The target is a Roadblock/LAMTOR2 domain-containing protein from Micrococcales.

Target sequence: MSDRRSERQLGMHAEALDAEWPDEAALEEWRARTERLGLAAAPHLEALLDEVPHTISAVVCTGDGINLCSVGLYEEGVGPSAALASSVHSVARAAVEVLPEVPRDPELDVVSVQSGDTLLIYITFEHPTLGPLILAAAGRGSSLGELLLESRRTAARVRESVGEL

Starting minibinder: SSEEAEEIIKKLDELAEELLNNPEKLEEIYKEVMKIVAEHPLSPRVLHAAMDAADYFEKNKNSGDKIILIAYLLALIRALRRHFEKRA

Computed backbone of the complex, before any changes:
């Protein structure tokens, strides 16, 4: 199966890409892997929304903004949410790195964003071969302590479920 | 080569800084990033990030809200940077 989106992107400058493009099988295997990762994460994100009051959405994505799983978002919001989570992580890490006497390349665990009664929690955790992954949870009217604690627990469960994929 | 990868990393860092300082140059910077995509062999993961960015740009290039476009482009720059860091 050929991905029409791939073909459109790659048609820009065929001669500039030379012969080093990944073959279709490698691309299909990557997409199958992202699907398995998403299926492994999904029950945990669903549980977060079902069991934690006021939680409206959750996403797990890579540090470079590739969505792996999302719940509670319309389809057109999924990609943007993953891209934004990647950017929030990067900017927050940079903000820590400019502080005096902070180790270089600090581990960034948590970012919380509050806008009125809207709360966004970003939890970063490591995958053995994918590097940093980000869980992003949103709530409206949420208790900060509860959403933060349950988001960290959810991220730990996701990490365990995806760790061998 | 290690030297070539370091030059590309420096270019990617410059493009990210330029994007943040001059967001009106979004389309110009996007084209430069996609040139790097076109000129180098990339893993399926990095190509995935490039395709996501390109798809969003095509559908939304005339929208008034550029923040999501910037987010996609910065995510792609980070994916490319990671790719070349392994080769530096």
């Amino acid at each position: 199966m050929s991905d029409r989106r791939s073909e459109r992107q790659l048609g820009m400058h065929a001669e500039a890409l030379d012969a080093e493009w990944p073959d279709e099988a490698a691309l299909e295997e990557w997409r199958a892997r992202t699907e398995r990762l998403g299926l492994a994460a999904a029950p945990h994100l669903e549980a977060l929304l079902d069991e934690v009051p006021h939680t409206i959405s959750a996403v797990v994505c890579t540090g470079d903004g590739i969505n792996l799983c999302s719940v509670g978002l319309y389809e057109e919001g999924v990609g943007p949410s993953a891209a934004l989570a990647s950017s929030v992580h990067s900017v927050a890490r940079a903000a820590v790195e400019v502080l005096p006497e902070v180790p270089r390349d600090p581990e960034l665990d948590v970012v919380s964003v509050q806008s009125g009664d809207t709360l966004l929690i970003y939890i970063t955790f490591e995958h053995p071969t994918l590097g940093p992954l980000i869980l992003a949870a949103a709530g409206r009217g949420s208790s900060l302590g509860e959403l933060l604690l349950e988001s960290r627990r959810t991220a730990a469960r996701v990490r365990e479920s995806v760790g061998e994929l | 080569s290690s030297e070539e990868a370091e030059e590309i990393i420096k270019k990617l860092d410059e493009l990210a800084e330029e994007l943040l300082n001059n967001p009106e140059k979004l389309e110009e910077i996007y084209k430069e990033v996609m040139k790097i995509v076109a000129e180098h062999p990339l893993s399926p993961r990095v190509l995935h990030a490039a395709m996501d960015a390109a798809d969003y740009f095509e559908k939304n290039k005339n929208s008034g809200d550029k923040i999501i476009l910037i987010a996609y482009l910065l995510a792609l720059i980070r994916a490319l940077r990671r790719h070349f860091e392994k080769r530096a």

All structures here were computed, and every verdict on binding comes from a prediction, not a measurement.

With Glu39→Asp + Ile68→Trp, the binder was predicted to bind far less avidly. Glu39, in its helix 2, had only grazed target Ala16 and Leu17, whereas Ile68, in helix 4, had rested against target Pro80. The mutant found no reliable placement. A bulky indole may not fit where isoleucine did, though neither substitution was tested alone.

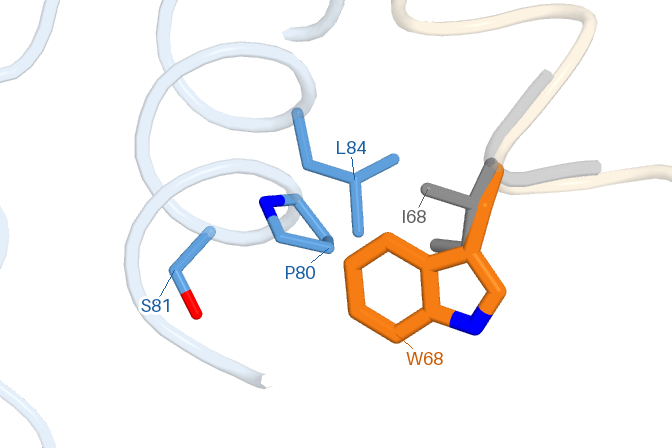
Ile68→Trp near target Pro80, Ser81 and Leu84, with the old side chain gray, the new one orange and target residues blue. Here and below, any dashes link polar atoms that lie close in one sampled model; some don't hold up in repeat predictions, and the text doesn't count them.

Following Leu47→Tyr + Tyr72→Thr, modelled binding was far worse than the incumbent's, still the starting design. Leu47, in helix 3, had touched target Pro22. Tyr72, in helix 4, had lain across target Gly79, Pro80 and Ala83 and hydrogen-bonded to the Gly79 backbone. No convincing complex emerged, perhaps because threonine lacks that reach or because tyrosine crowded position 47.

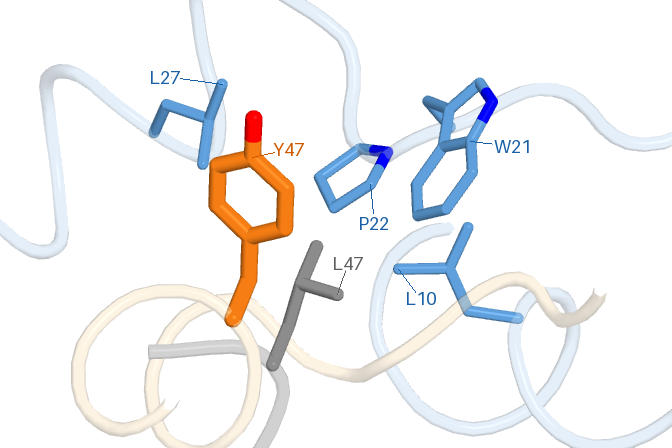
Leu47→Tyr near target Leu10, Trp21, Pro22 and Leu27.

The Met34→Ala + Arg45→Lys mutant was expected to bind less tightly. Shortening Met34, in helix 2, removed its contact with target Met12. Arg45, in helix 3, had touched target Trp30, Thr62 and Leu130, formed a salt bridge with Asp64 and hydrogen-bonded to the Leu130 backbone. Lysine kept only Trp30 and Asp64. Arginine's broad guanidinium can serve several partners at once, so charge alone may be insufficient, although the lost methionine could also have mattered.

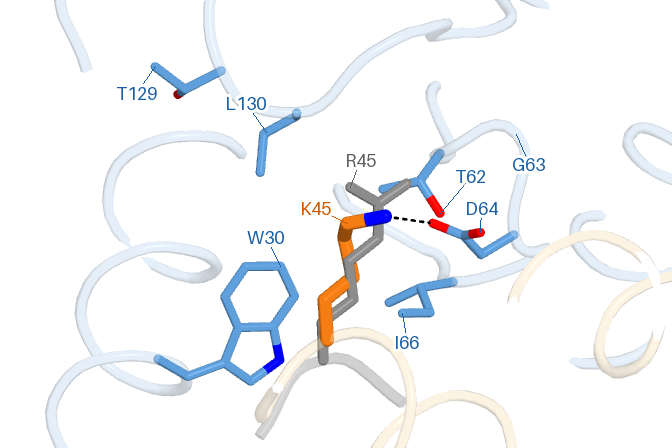
Arg45→Lys near target Trp30, Thr62, Asp64 and Leu130.

With Arg82→Phe, predicted avidity for the target stayed about the same. This helix 4 arginine had merely brushed target Pro132, and phenylalanine found no lasting partner. Binder Arg45 also stopped resting against target Leu130, at no evident cost.

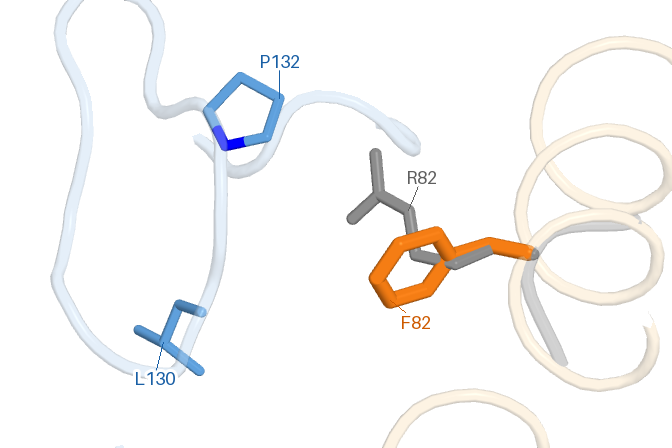
Arg82→Phe near target Leu130 and Pro132.

Following Asp55→Glu, the target was modelled as bound about as well as before. The helix 3 aspartate had skimmed target Gln9, and glutamate made no regular contact. Lengthening an acid at the edge of the interface apparently mattered little.

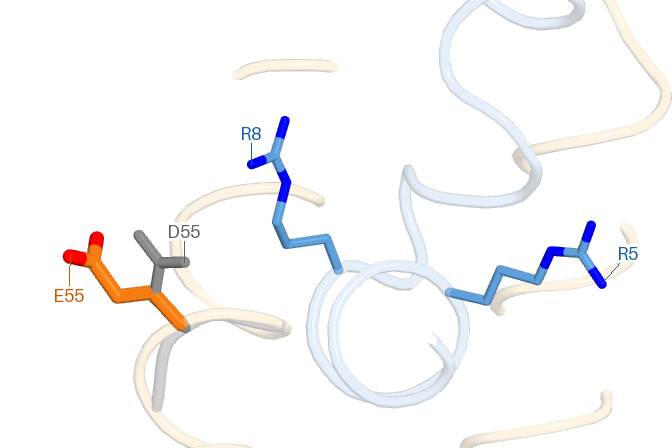
Asp55→Glu near target Arg5 and Arg8.

The Arg45→Tyr + Tyr72→Asn mutant was predicted to bind less tightly than the incumbent. Tyr45 fitted among target Trp30, Ile66 and Leu130 and hydrogen-bonded to Thr62 and Asp64, but an uncharged ring could not keep the salt bridge. Asn72 hardly reached target Ala83 and gave up Gly79 and Pro80. The binder shifted, its Ala71 left target Ala83 and Leu84, and its Arg78 lost a hydrogen bond to target Ser86. Either substitution could have started this loosening.

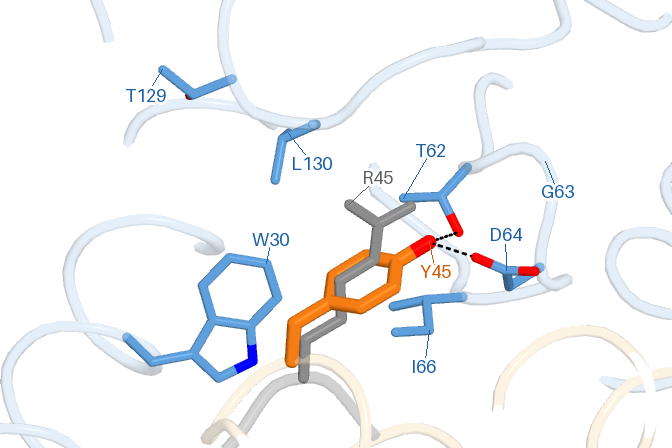
Arg45→Tyr near target Trp30, Thr62, Asp64, Ile66 and Leu130.

With Tyr56→Ile, the binder was expected to bind less avidly. The helix 3 tyrosine had leaned on target Pro80, and isoleucine lost that contact. Aromatic faces pair well with proline rings, and the shorter, branched side chain probably could not span the gap.

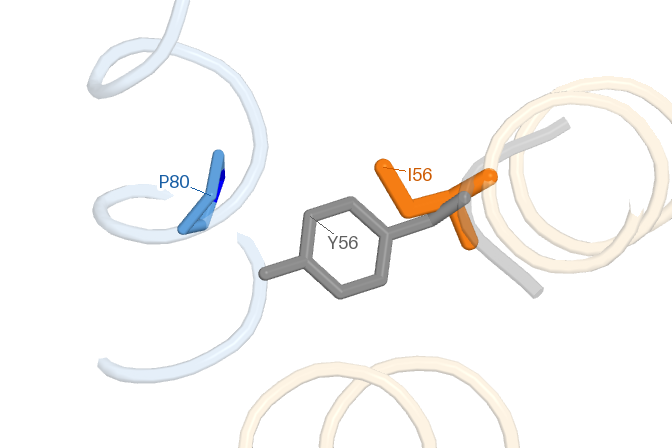
Tyr56→Ile near target Pro80.

Following Asn60→Tyr, modelled binding improved, and this mutant became the incumbent. Neither residue at this helix 3 position kept contact with the target. The binder settled differently, however, and its loop residue Pro41 gained target Trp21. The benefit seemed indirect, and the contacts did not reveal how it arose.

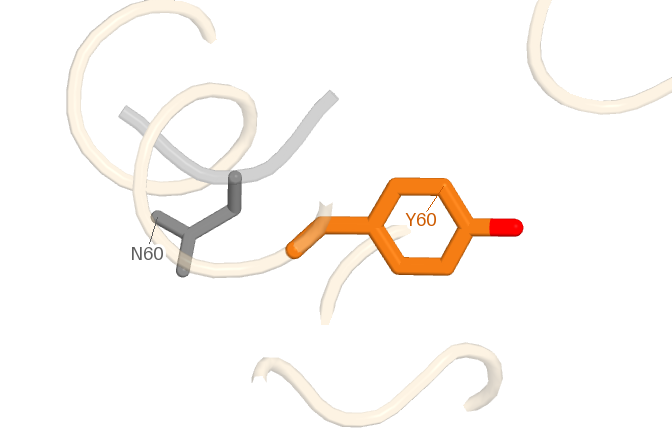
Asn60→Tyr, with no target residue close enough to be drawn.

The His48→Tyr mutant, built on the Tyr60 design, was predicted to bind less tightly than it. His48, in helix 3, had sat against target Trp30 and Ile66 and hydrogen-bonded to Trp30. Tyrosine touched Trp30 and Leu27 but lost both Ile66 and the hydrogen bond. The compact imidazole probably placed a polar atom where the longer phenol could not.

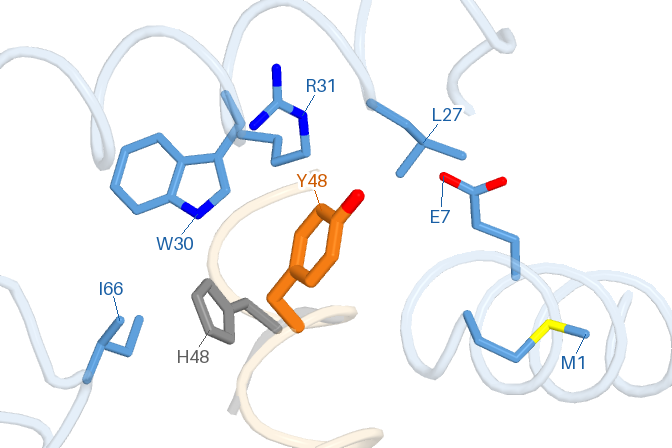
His48→Tyr near target Leu27, Trp30 and Ile66.

With Ala54→Leu + Glu58→Gln, both in helix 3, the binder was expected to bind much as before. Leucine reached target Ser6 and Leu10, where alanine had had no partner, and glutamine dropped a faint contact with target Arg5. Elsewhere, binder Ala38 touched target His13 and binder Arg78 hydrogen-bonded to target Ser87, while Pro41 let go of target Trp21. The added contacts brought no net gain, and the pair was not kept.

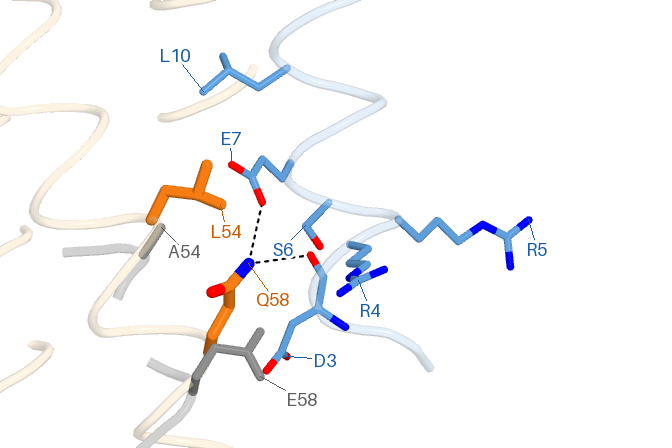
Ala54→Leu + Glu58→Gln near target Arg5, Ser6 and Leu10.

Following Ala71→Met, predicted binding fell far below the incumbent's. The helix 4 alanine had nestled against target Ala83 and Leu84, and methionine kept only Leu84. The binder moved, gaining the bond from its Arg78 to target Ser87 but separating its Pro41 from target Trp21. Where helices meet closely, a methyl group may be all that fits.

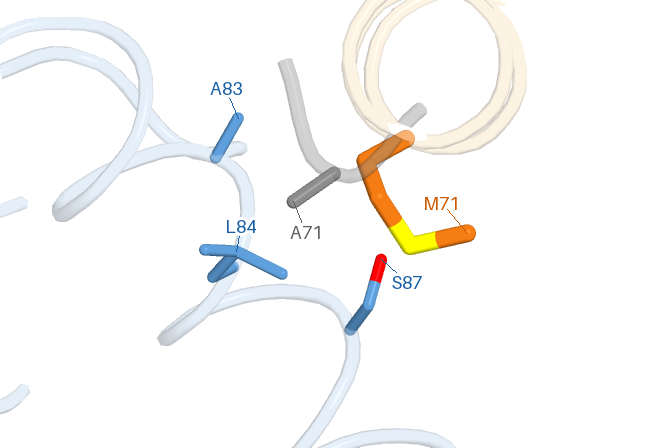
Ala71→Met near target Ala83, Leu84 and Ser87.

The Pro44→Asn mutant was expected to bind far less tightly. Near the start of helix 3, proline had fitted against target Pro22, Ala26, Leu27 and Trp30. Asparagine kept Leu27 and Trp30 and hydrogen-bonded to the Ala26 backbone, but the binder shifted and its Pro41 left target Glu20 and Trp21. A rigid, nonpolar ring likely suited both this hydrophobic patch and the helix's first turn better than an amide.

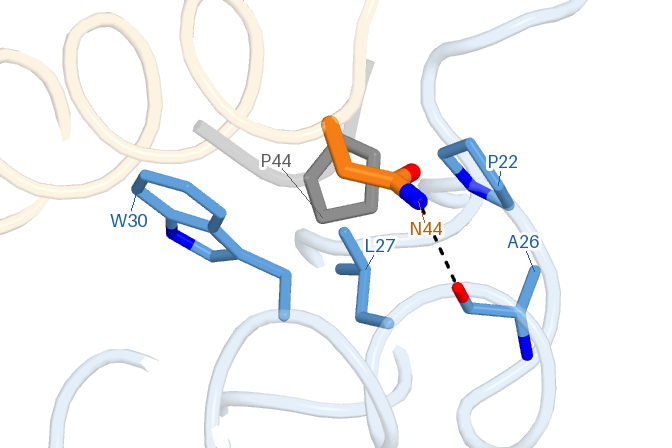
Pro44→Asn near target Pro22, Ala26, Leu27 and Trp30.

With Arg78→Gln, modelled binding was essentially unchanged, so arginine stayed. In the incumbent, this helix 4 residue hydrogen-bonded to target Ser86 and touched Ser90. Glutamine instead bonded to Ser90 and the Gly63 backbone and lay against Asp64. This polar patch seemed to accept different hydrogen-bonding partners without needing a charge.

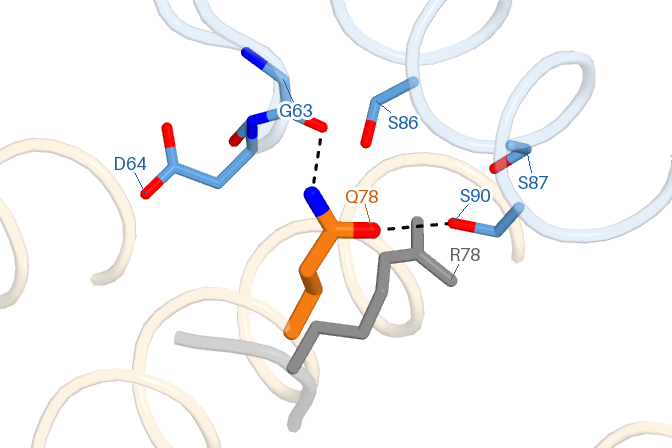
Arg78→Gln near target Gly63, Asp64, Ser86 and Ser90.

Following Ile36→Val + Tyr72→Leu, the target was predicted to be bound far more weakly. Position 36, in helix 2, made no stable target contact either way. Leu72 kept target Ala83 but lost Gly79, Pro80 and the backbone hydrogen bond. The binder shifted, bringing its Tyr56 onto target Pro80. Threonine, asparagine and leucine at position 72 had each appeared in a weaker mutant, which pointed to the tyrosine's ring and hydroxyl, though none was tested alone.

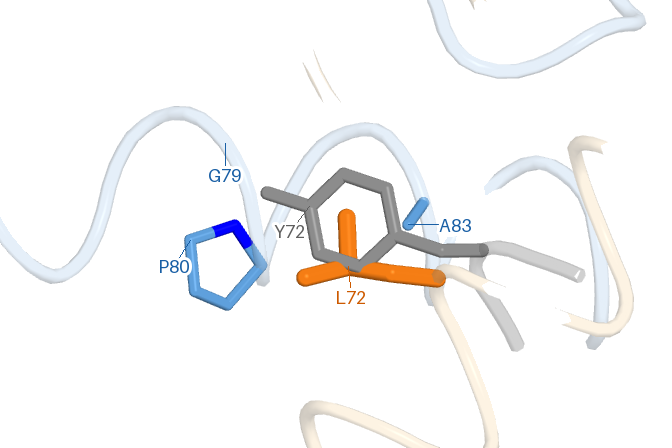
Tyr72→Leu near target Gly79, Pro80 and Ala83.

The Asp52→Ile mutant was expected to bind far less tightly than the incumbent. The helix 3 aspartate had only skirted target Ile66, and isoleucine made firm contact with it. Yet the binder repositioned: its Tyr56 and Ile68 gained target Pro80 and Leu84, respectively, while its Pro41 lost target Glu20 and Trp21. An attractive hydrophobic pairing may have disturbed the wider fit.

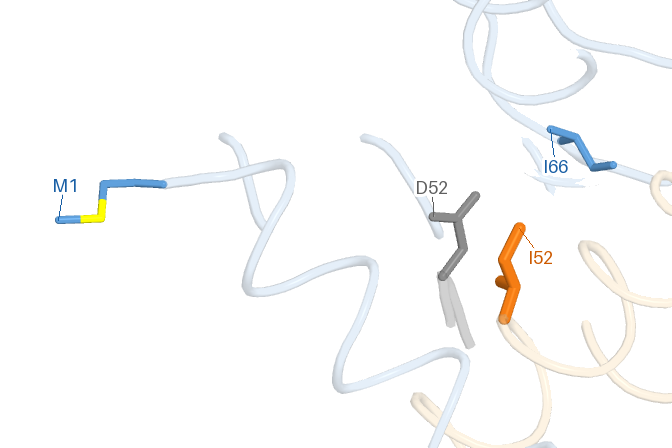
Asp52→Ile near target Met1 and Ile66.

With Ala38→Leu + Glu39→Val, both in helix 2, predicted binding stayed about level. Ala38 had made a backbone hydrogen bond to target His13, whereas leucine lay against Leu10, His13 and Leu17. Position 39 remained marginal. Binder Met51 gained target Glu7 and the Arg78 bond to target Ser87 reappeared, but Pro41 lost target Glu20 and Trp21, and Pro44 lost target Pro22. Gains and losses may have cancelled, and the pair was dropped.

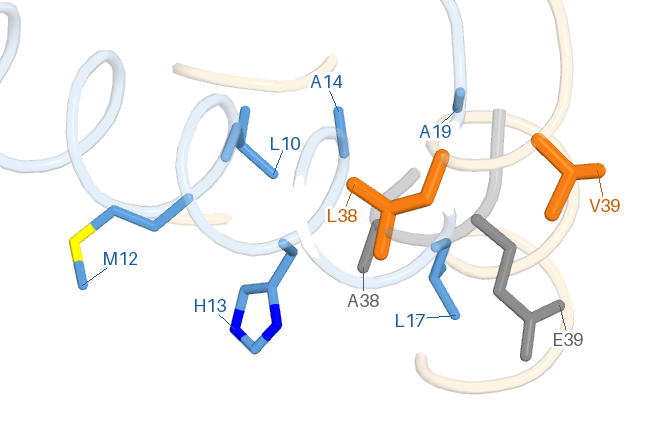
Ala38→Leu + Glu39→Val near target Leu10, His13, Leu17 and Ala19.

Following Leu42→Phe + Ala75→Tyr, modelled binding was far worse. Loop residue Leu42 had scarcely met target Pro22, while Ala75, in helix 4, had sat against target Asp64. The mutant could not be placed with confidence. A large ring at that close approach was the likelier obstacle, though the phenylalanine could have contributed.

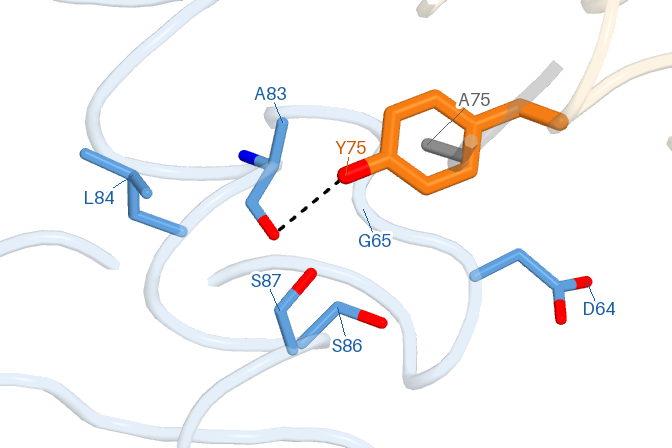
Ala75→Tyr near target Asp64, Gly65, Ala83 and Ser87.

The Ala38→Lys + Met51→Lys mutant was predicted to bind more tightly and became the incumbent. Lys38 gave up the backbone bond to target His13 and lightly touched Trp21. Lys51, in helix 3, lost methionine's contact with target Ser6. The binder shifted, and its Arg78 gained a hydrogen bond to the backbone of target Ser86. Added positive charge might suit this acidic target, but neither lysine formed a salt bridge, and the credit could not be divided between them.

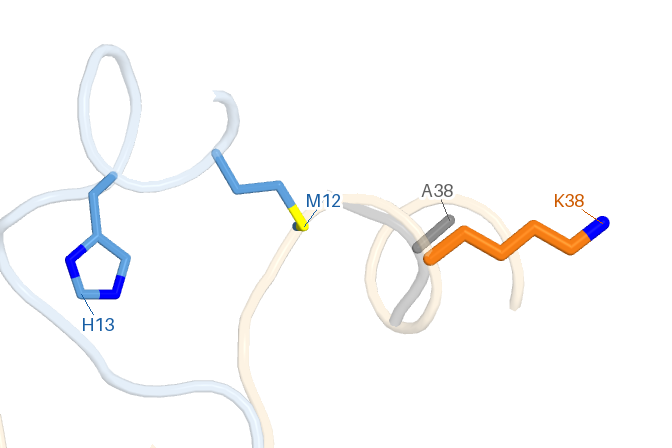
Ala38→Lys near target Met12 and His13.

The best design overall carried Ala38→Lys + Met51→Lys + Asn60→Tyr. It was predicted to bind far better than the starting design, through a confidently modelled interface.

Final minibinder: SSEEAEEIIKKLDELAEELLNNPEKLEEIYKEVMKIVKEHPLSPRVLHAAKDAADYFEKYKNSGDKIILIAYLLALIRALRRHFEKRA

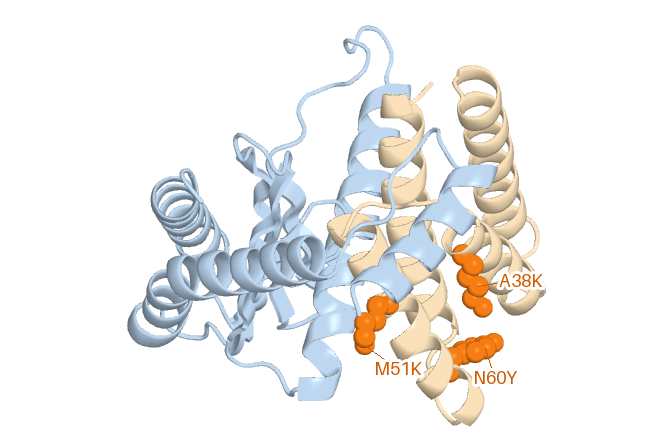
The final complex, with the target pale blue, the binder pale orange and side chains that differ from the start as orange spheres.

For this target, the predictions favor an interface carried by binder helices 3 and 4, with loop residue Pro41 lying against target Ala19 to Trp21. In helix 3, they favor rigid Pro44 against target Leu27 and Trp30, and compact, hydrogen-bonding His48 against Trp30 and Ile66. Less directly, they support Arg45 reaching target Asp64 and the Leu130 backbone, and Leu47 beside target Pro22. In helix 4, they favor small Ala71 against target Ala83 and Leu84, and probably Tyr72 across target Gly79 and Pro80, moderately sized Ile68 and small Ala75. Position 78 accepted either arginine or glutamine among the target's serines.

The predictions argue against added bulk where the chains meet closely, against trimming the tyrosines near target Pro80, and against isoleucine at binder position 52. Extra hydrophobic contact with the target's N-terminal stretch brought no net benefit. The favored changes, Tyr60 and the Lys38 and Lys51 pair, left the central side chains intact and appeared to help by adjusting how the binder sat.